# A nanobody against a helical face of an AbiEi family antitoxin

An aspartate, flanked by lysines and hydrophobic side chains, lies in the helical surface examined here. The target was an archaeal type IV toxin-antitoxin system AbiEi family antitoxin domain-containing protein, and the binder was a 116-residue nanobody.

Target sequence: MSKLKITEEVLKAVESSPFGIASLEVLGSLQLCSFPTLKTTISRLNRAGRIIRVKRGVYSATPVRDPYALAQAIFGGYVGFSGALYLHKLNTEMPFTIIIVTPHLSKTRSFGEYEFRAVALGDRAVGFERLGNCNVSTRAKTLFDCLYLPHYSIEGQKLVEAFSQAKLERKEWKEFEYYVKKFAGKKAAVDMFEVKKLIQRS

Starting nanobody: EVQLVESGGGQVETGGSLRLSCQASGSTSDLNLMAWFRQRPGKEREFVATIFNILGLITYGSSVKGRFTISRDNAKSTVYLQMNSLKPEDTAVYYCYAKSDDGESWGQGTQVTVSS

Co-folded model of the target and the binder:
Amino acid sequence: MSKLKITEEVLKAVESSPFGIASLEVLGSLQLCSFPTLKTTISRLNRAGRIIRVKRGVYSATPVRDPYALAQAIFGGYVGFSGALYLHKLNTEMPFTIIIVTPHLSKTRSFGEYEFRAVALGDRAVGFERLGNCNVSTRAKTLFDCLYLPHYSIEGQKLVEAFSQAKLERKEWKEFEYYVKKFAGKKAAVDMFEVKKLIQRS
Amino acid sequence: EVQLVESGGGQVETGGSLRLSCQASGSTSDLNLMAWFRQRPGKEREFVATIFNILGLITYGSSVKGRFTISRDNAKSTVYLQMNSLKPEDTAVYYCYAKSDDGESWGQGTQVTVSS
């Protein structure tokens, strides 16, 4: 296969991968060419801007097709905070910074117009569900995390308005209260229960 | 305990503006929120605006949203209520309120009168 043919086939393989994201290992398993030739081809495509190296051995098509899937592929956790608000349709504005909650990784990466941020929450890195193409904090966990670490949230008034309109169910409020009791300090817990009351009265 | 002193009330014509102040003293480090309530003639006390310690969250009663602005000066332990586009219906005694770990505190109230 000519170098031009190999280059086109490798590019198409990246573009055809789930979410336009491919590992070097998976690309190698396709046996399009020798592994040294694959690595050279990938390096050339990346330097030319035809694909983006997102971390060692992982590449994305350009432009980024699904920034949430990309962030999750990079960091392995679940979408939280403003991204979770967007994916749950609690906020109509897509966030510029996409936050992945992890147990222990804290790291920031930038690709194109997106900032991807891993936030380590230790034993608080719980309370997620499958939503479409990614793992996302539940609505209850999203509220807790946004109150606990507001730097990663949307503006506080918008947060309250969003959850007032969401009309969380009794089970979801019990889940929120569980996180407050388990993870918040005494003063923060009092404040978070006041916010719950405010949301429910609306 | 927290003591609250309101000021800034008075008389103004319809469409006018007033700025109320509420200075908190005492155990102010434990405040969870400060708020304004009002009592119109012959009516029960009603919510006007709150500013929470958490996130600096602010909420307004529906009748004042867009016209009133609550703000805070943490250095002075003071909360303000900027009242714009005043209507005769805004005539009331305005009360400052604070909630802390130790309980609730109310100010003595300040009269606002909006003439036609």

All structures and binding outcomes were computed, and none was checked by experiment. Numbering runs sequentially along each chain rather than following an antibody scheme; every residue cited above position 116 belongs to the target, and the rest to the nanobody. Each candidate carried one substitution and was compared with the reference, the best design up to that point.

## CDR2 against the target helices

The first candidate carried I54N in CDR2, where the isoleucine had rested against target L147, V195 and the aspartate, D191. Predicted binding was greatly improved, and this became the reference. The asparagine lay against K187 and D191, and the backbone at both 53 and 54 now hydrogen-bonded to D191. Nanobody F47 also reached L198, while I58 lost its backbone bond to Q157. Removing a branched hydrophobic side chain probably let the loop settle around the aspartate.

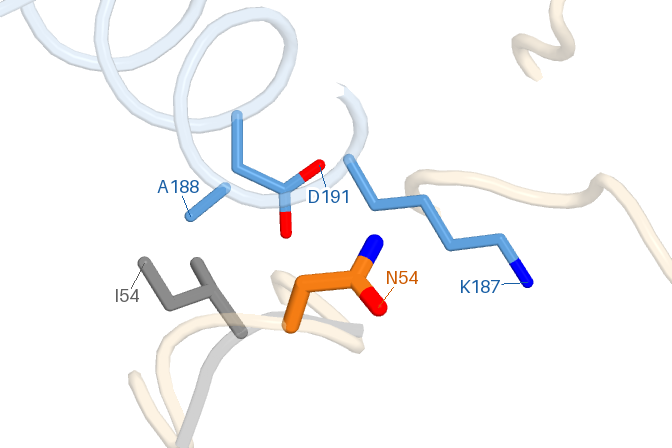
I54N near target K187, A188 and D191, with the old binder laid onto the new pose, the old side chain gray, the new one orange and target residues blue. In every panel, a dashed line is a polar contact in that particular model; the text goes by what most predictions agree on, which may be fewer bonds.

L57F enlarged a CDR2 leucine that touched target G156. It was predicted to weaken binding and was dropped. The ring reached L147, L159, V160 and V195 as well as G156, but nanobody N32, L33 and F47 lost contact with V190, E194 and L198, respectively. Its bulk may have filled one hydrophobic patch at the cost of the fit elsewhere.

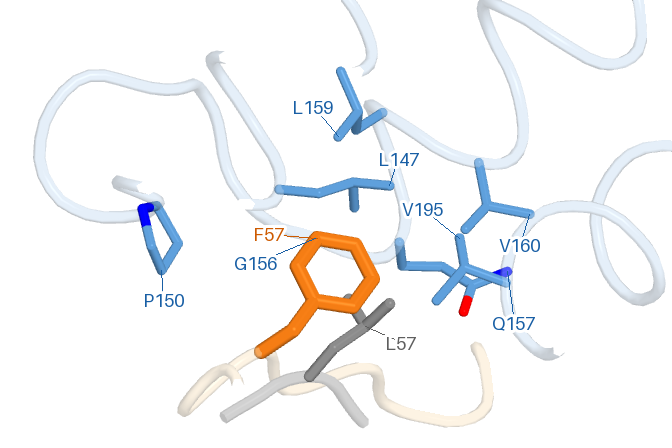
L57F with target L147, P150, G156, Q157, L159, V160 and V195.

## The loops around the target's K186 to M192 stretch

In CDR3, D101I replaced an aspartate that only grazed target K186. The substitution was predicted to be advantageous and was carried forward. The isoleucine met V190, and nanobody N32 and N54 each gained a hydrogen bond to D191. A nonpolar side chain plausibly suited the valine better than a carboxylate whose charge was little used.

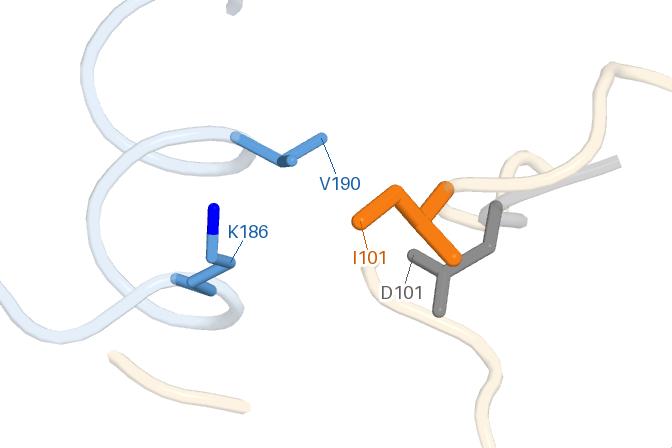
D101I beside target K186 and V190.

L55I altered the branching of a CDR2 leucine lying against target D191 and M192. Predicted binding was reduced, so the leucine stayed. The isoleucine kept both contacts, added A188 and made a backbone hydrogen bond to D191. These gains did not explain the result, though branching next to the backbone may have strained the loop.

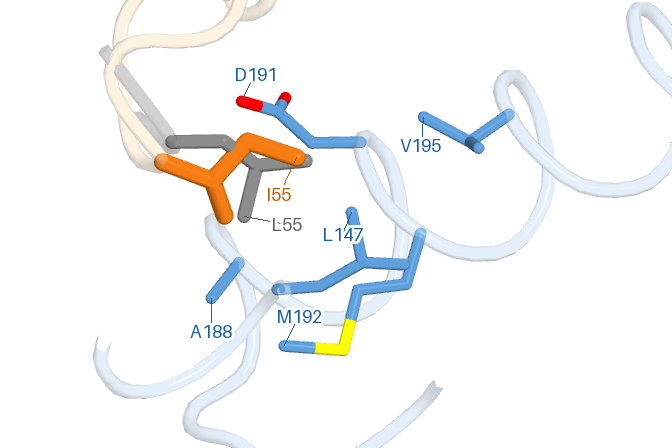
L55I among target L147, A188, D191, M192 and V195.

S29D placed a charge on a CDR1 position with no lasting target contact. Predicted binding was unchanged, and the reference stood. The aspartate found no partner either, presumably being too far from the surface to matter.

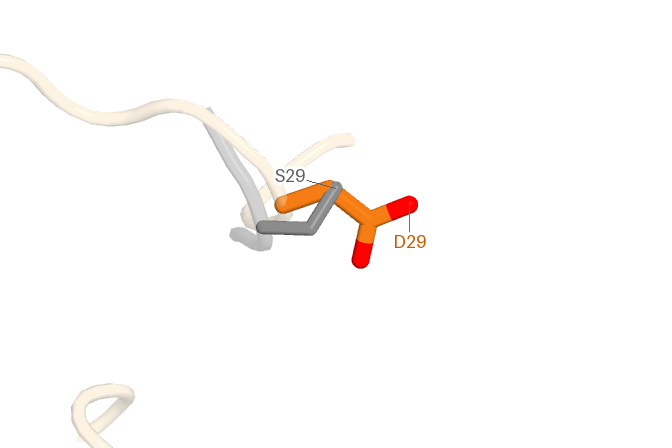
S29D, with no target residue close enough to be drawn.

## Along the CDR2 loop

G56D added a side chain where the glycine had made no steady contact. It was predicted to be tolerated, without gain, and was not kept. The aspartate touched target P150, nanobody L57 reached V160 and V195, and L55 gained a backbone bond to D191. However, N53 lost its bond to D191 and F52 left E194 and L198, so the changes apparently cancelled.

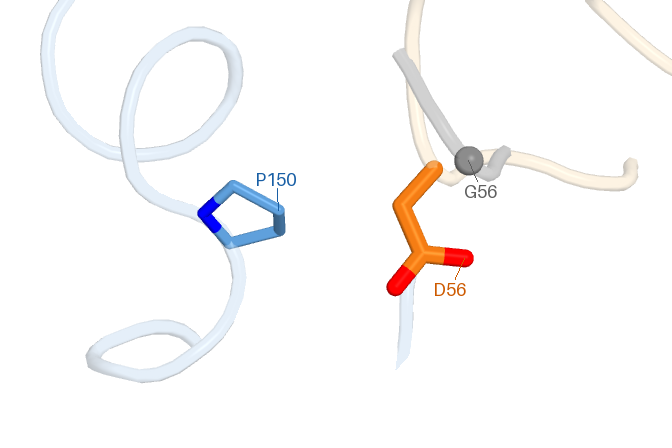
G56D next to target P150.

N53S shortened a residue whose backbone hydrogen-bonded to target D191. This candidate was predicted to weaken binding and was set aside. The serine scarcely reached D191, and a new backbone bond from nanobody L55 did not compensate. The asparagine side chain may have helped hold its own backbone in position.

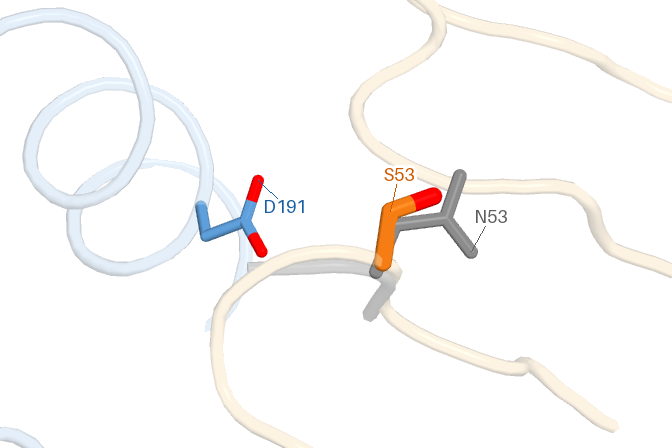
N53S beside target D191.

T59I replaced a threonine in contact with target V160 and L198. Predicted binding improved, making this the new reference. The isoleucine kept both contacts and added Q157, while nanobody L55 gained a backbone bond to D191 and K99 reached V190. Removing a hydroxyl from beside two hydrophobic residues may have been the benefit.

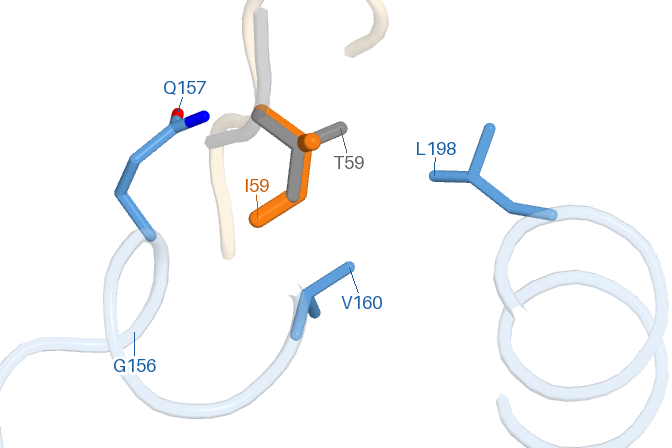
T59I with target G156, Q157, V160 and L198.

I59A then trimmed that isoleucine, which spanned Q157, V160 and L198. Predicted binding stayed about level, and I59 was retained. The alanine only brushed Q157 and L198, and nanobody N54 lost its hydrogen bonds to D191, but T50 reached L198 and L55 met L147 and P150. The interface seemed able to readjust, suggesting that nonpolar character mattered more than size at 59.

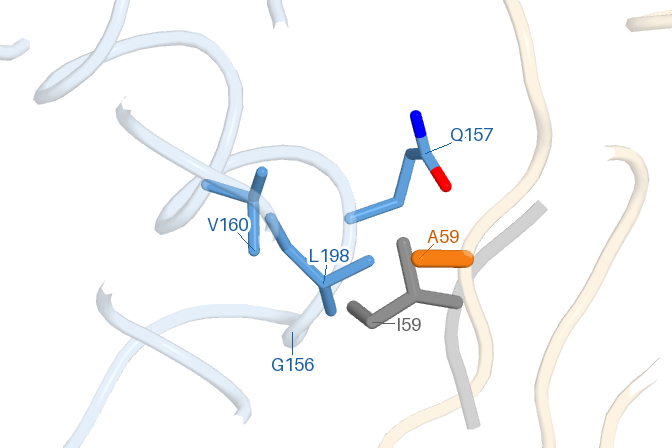
I59A with target G156, Q157, V160 and L198.

## The flanks of the interface

Y97G removed a CDR3 tyrosine that made only glancing contact with target E194. It was predicted to be neutral and was not adopted. The glycine had no steady contact, so the ring had probably contributed little to the interface.

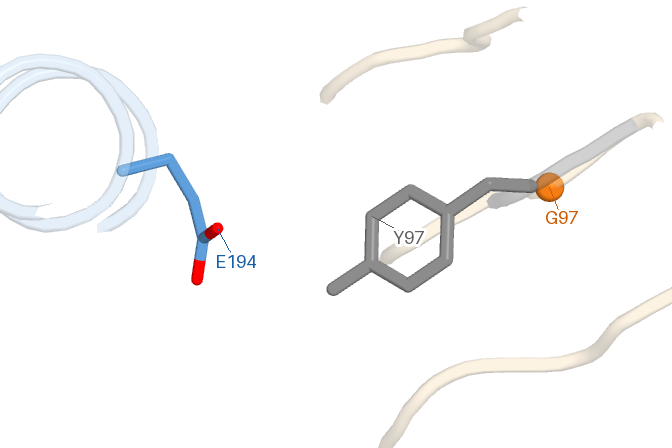
Y97G near target E194.

D30E lengthened a CDR1 aspartate that formed a salt bridge with target K187. Predicted binding was essentially the same, and D30 remained. The glutamate preserved the bridge, the flexible lysine presumably accommodating either length.

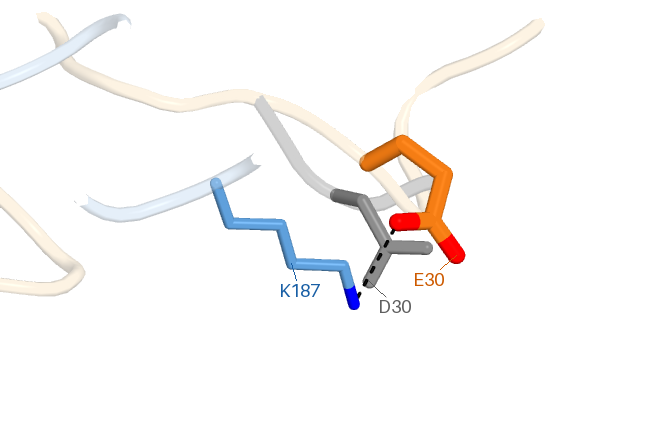
D30E with target K187.

On the other flank, I59P replaced the isoleucine lying across target Q157, V160 and L198. The substitution was predicted to be damaging and was discarded. Proline kept only L198, and nanobody N54 lost its contact with K187 and its hydrogen bonds to D191. Because alanine had caused the same N54 losses without penalty, the likelier cause was proline's constrained backbone, which lacks an amide hydrogen.

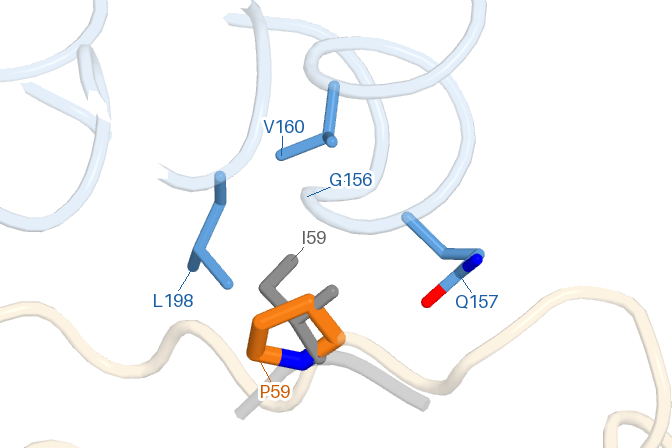
I59P with target G156, Q157, V160 and L198.

## CDR2 over the D191 helix

N54K exchanged an asparagine that touched target K187 and hydrogen-bonded to D191 through both backbone and side chain. Predicted binding was unaltered, leaving the reference in place. The lysine kept both contacts and the backbone bond but formed no salt bridge with D191. The asparagine's side-chain bond therefore appeared dispensable.

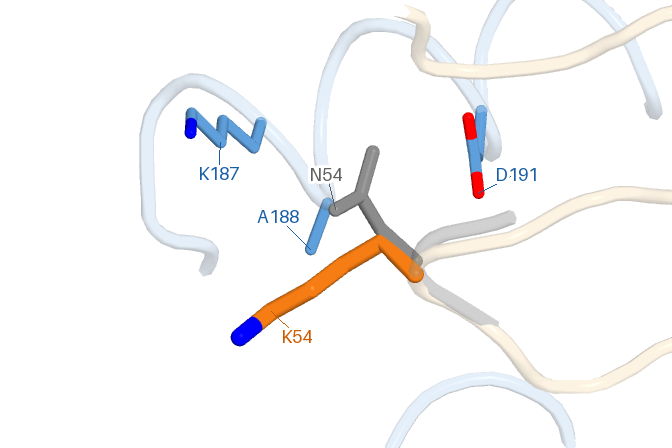
N54K with target K187, A188 and D191.

T50S removed a methyl group from a CDR2 residue at the very edge of target L198. It was predicted to be tolerated but brought no advance, so T50 stayed. The serine made no steady contact, nanobody I101 reached K187, and N32 and L55 lost hydrogen bonds to D191. Those bonds may have been marginal.

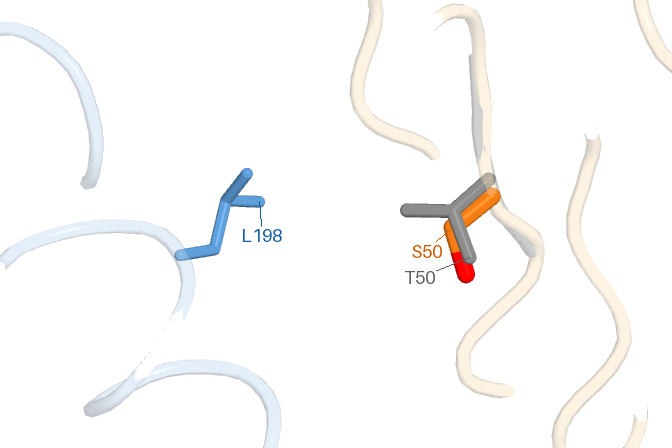
T50S near target L198.

F52A removed a CDR2 ring that lay across target D191, E194, V195 and L198. Predicted binding was about the same, and the phenylalanine was kept. Alanine touched only D191, and nanobody N32 and L55 lost their bonds to it. Meanwhile, Y97 hydrogen-bonded to E194, N32 met K187 and L55 met L147. Such gains may have compensated, but the contacts did not fully explain why so broad a ring could be spared.

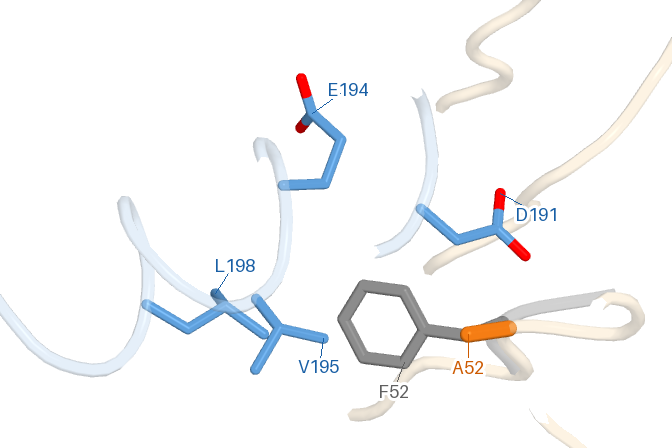
F52A with target D191, E194, V195 and L198.

N54H put an imidazole in place of the asparagine that touched target K187 and bonded to D191. Predicted binding was again unchanged, and the reference held. Like lysine, histidine kept both contacts and the backbone bond while losing the side-chain bond. All three polar residues thus supported a backbone interaction that isoleucine had not made.

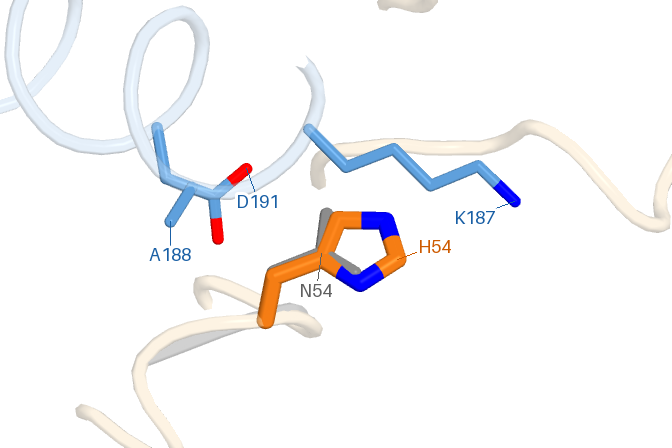
N54H with target K187, A188 and D191.

## The assembled interface

The best design combined I54N + D101I + T59I. Its predicted binding was far better than that of the starting nanobody, and its interface was modelled with confidence.

Final sequence: EVQLVESGGGQVETGGSLRLSCQASGSTSDLNLMAWFRQRPGKEREFVATIFNNLGLIIYGSSVKGRFTISRDNAKSTVYLQMNSLKPEDTAVYYCYAKSIDGESWGQGTQVTVSS

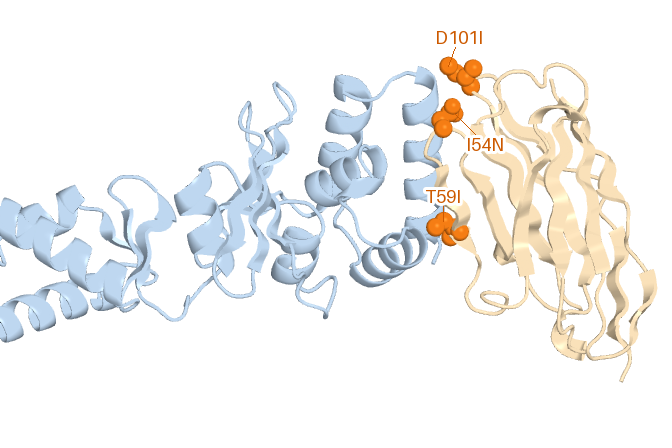
The whole final complex, with the target pale blue, the binder pale orange and the side chains that differ from the start as orange spheres.

The predictions favored an interface centered on target D191, which was hydrogen-bonded by the nanobody backbone at 53 to 55 and by N32 and N54. Position 54 did best with a polar side chain, whether asparagine, lysine or histidine, while asparagine was preferred to serine at 53. On either side, the models favored nonpolar residues: isoleucine at 101 against V190, and isoleucine or alanine at 59 near V160 and L198. Salt bridges from nanobody D30, K65 and K99 to target K187, E161 and E194 bordered the site, although only position 30 was varied, and it accepted either acid.

Positions 29, 50, 52, 56 and 97 tolerated the substitutions tried. The predictions argued against isoleucine at 54, proline at 59, and exchanging the leucines at 55 and 57 for isoleucine and phenylalanine, respectively. In these models, extra contacts alone were a poor guide, and the target appeared to favor a CDR2 loop whose backbone could settle against its aspartate.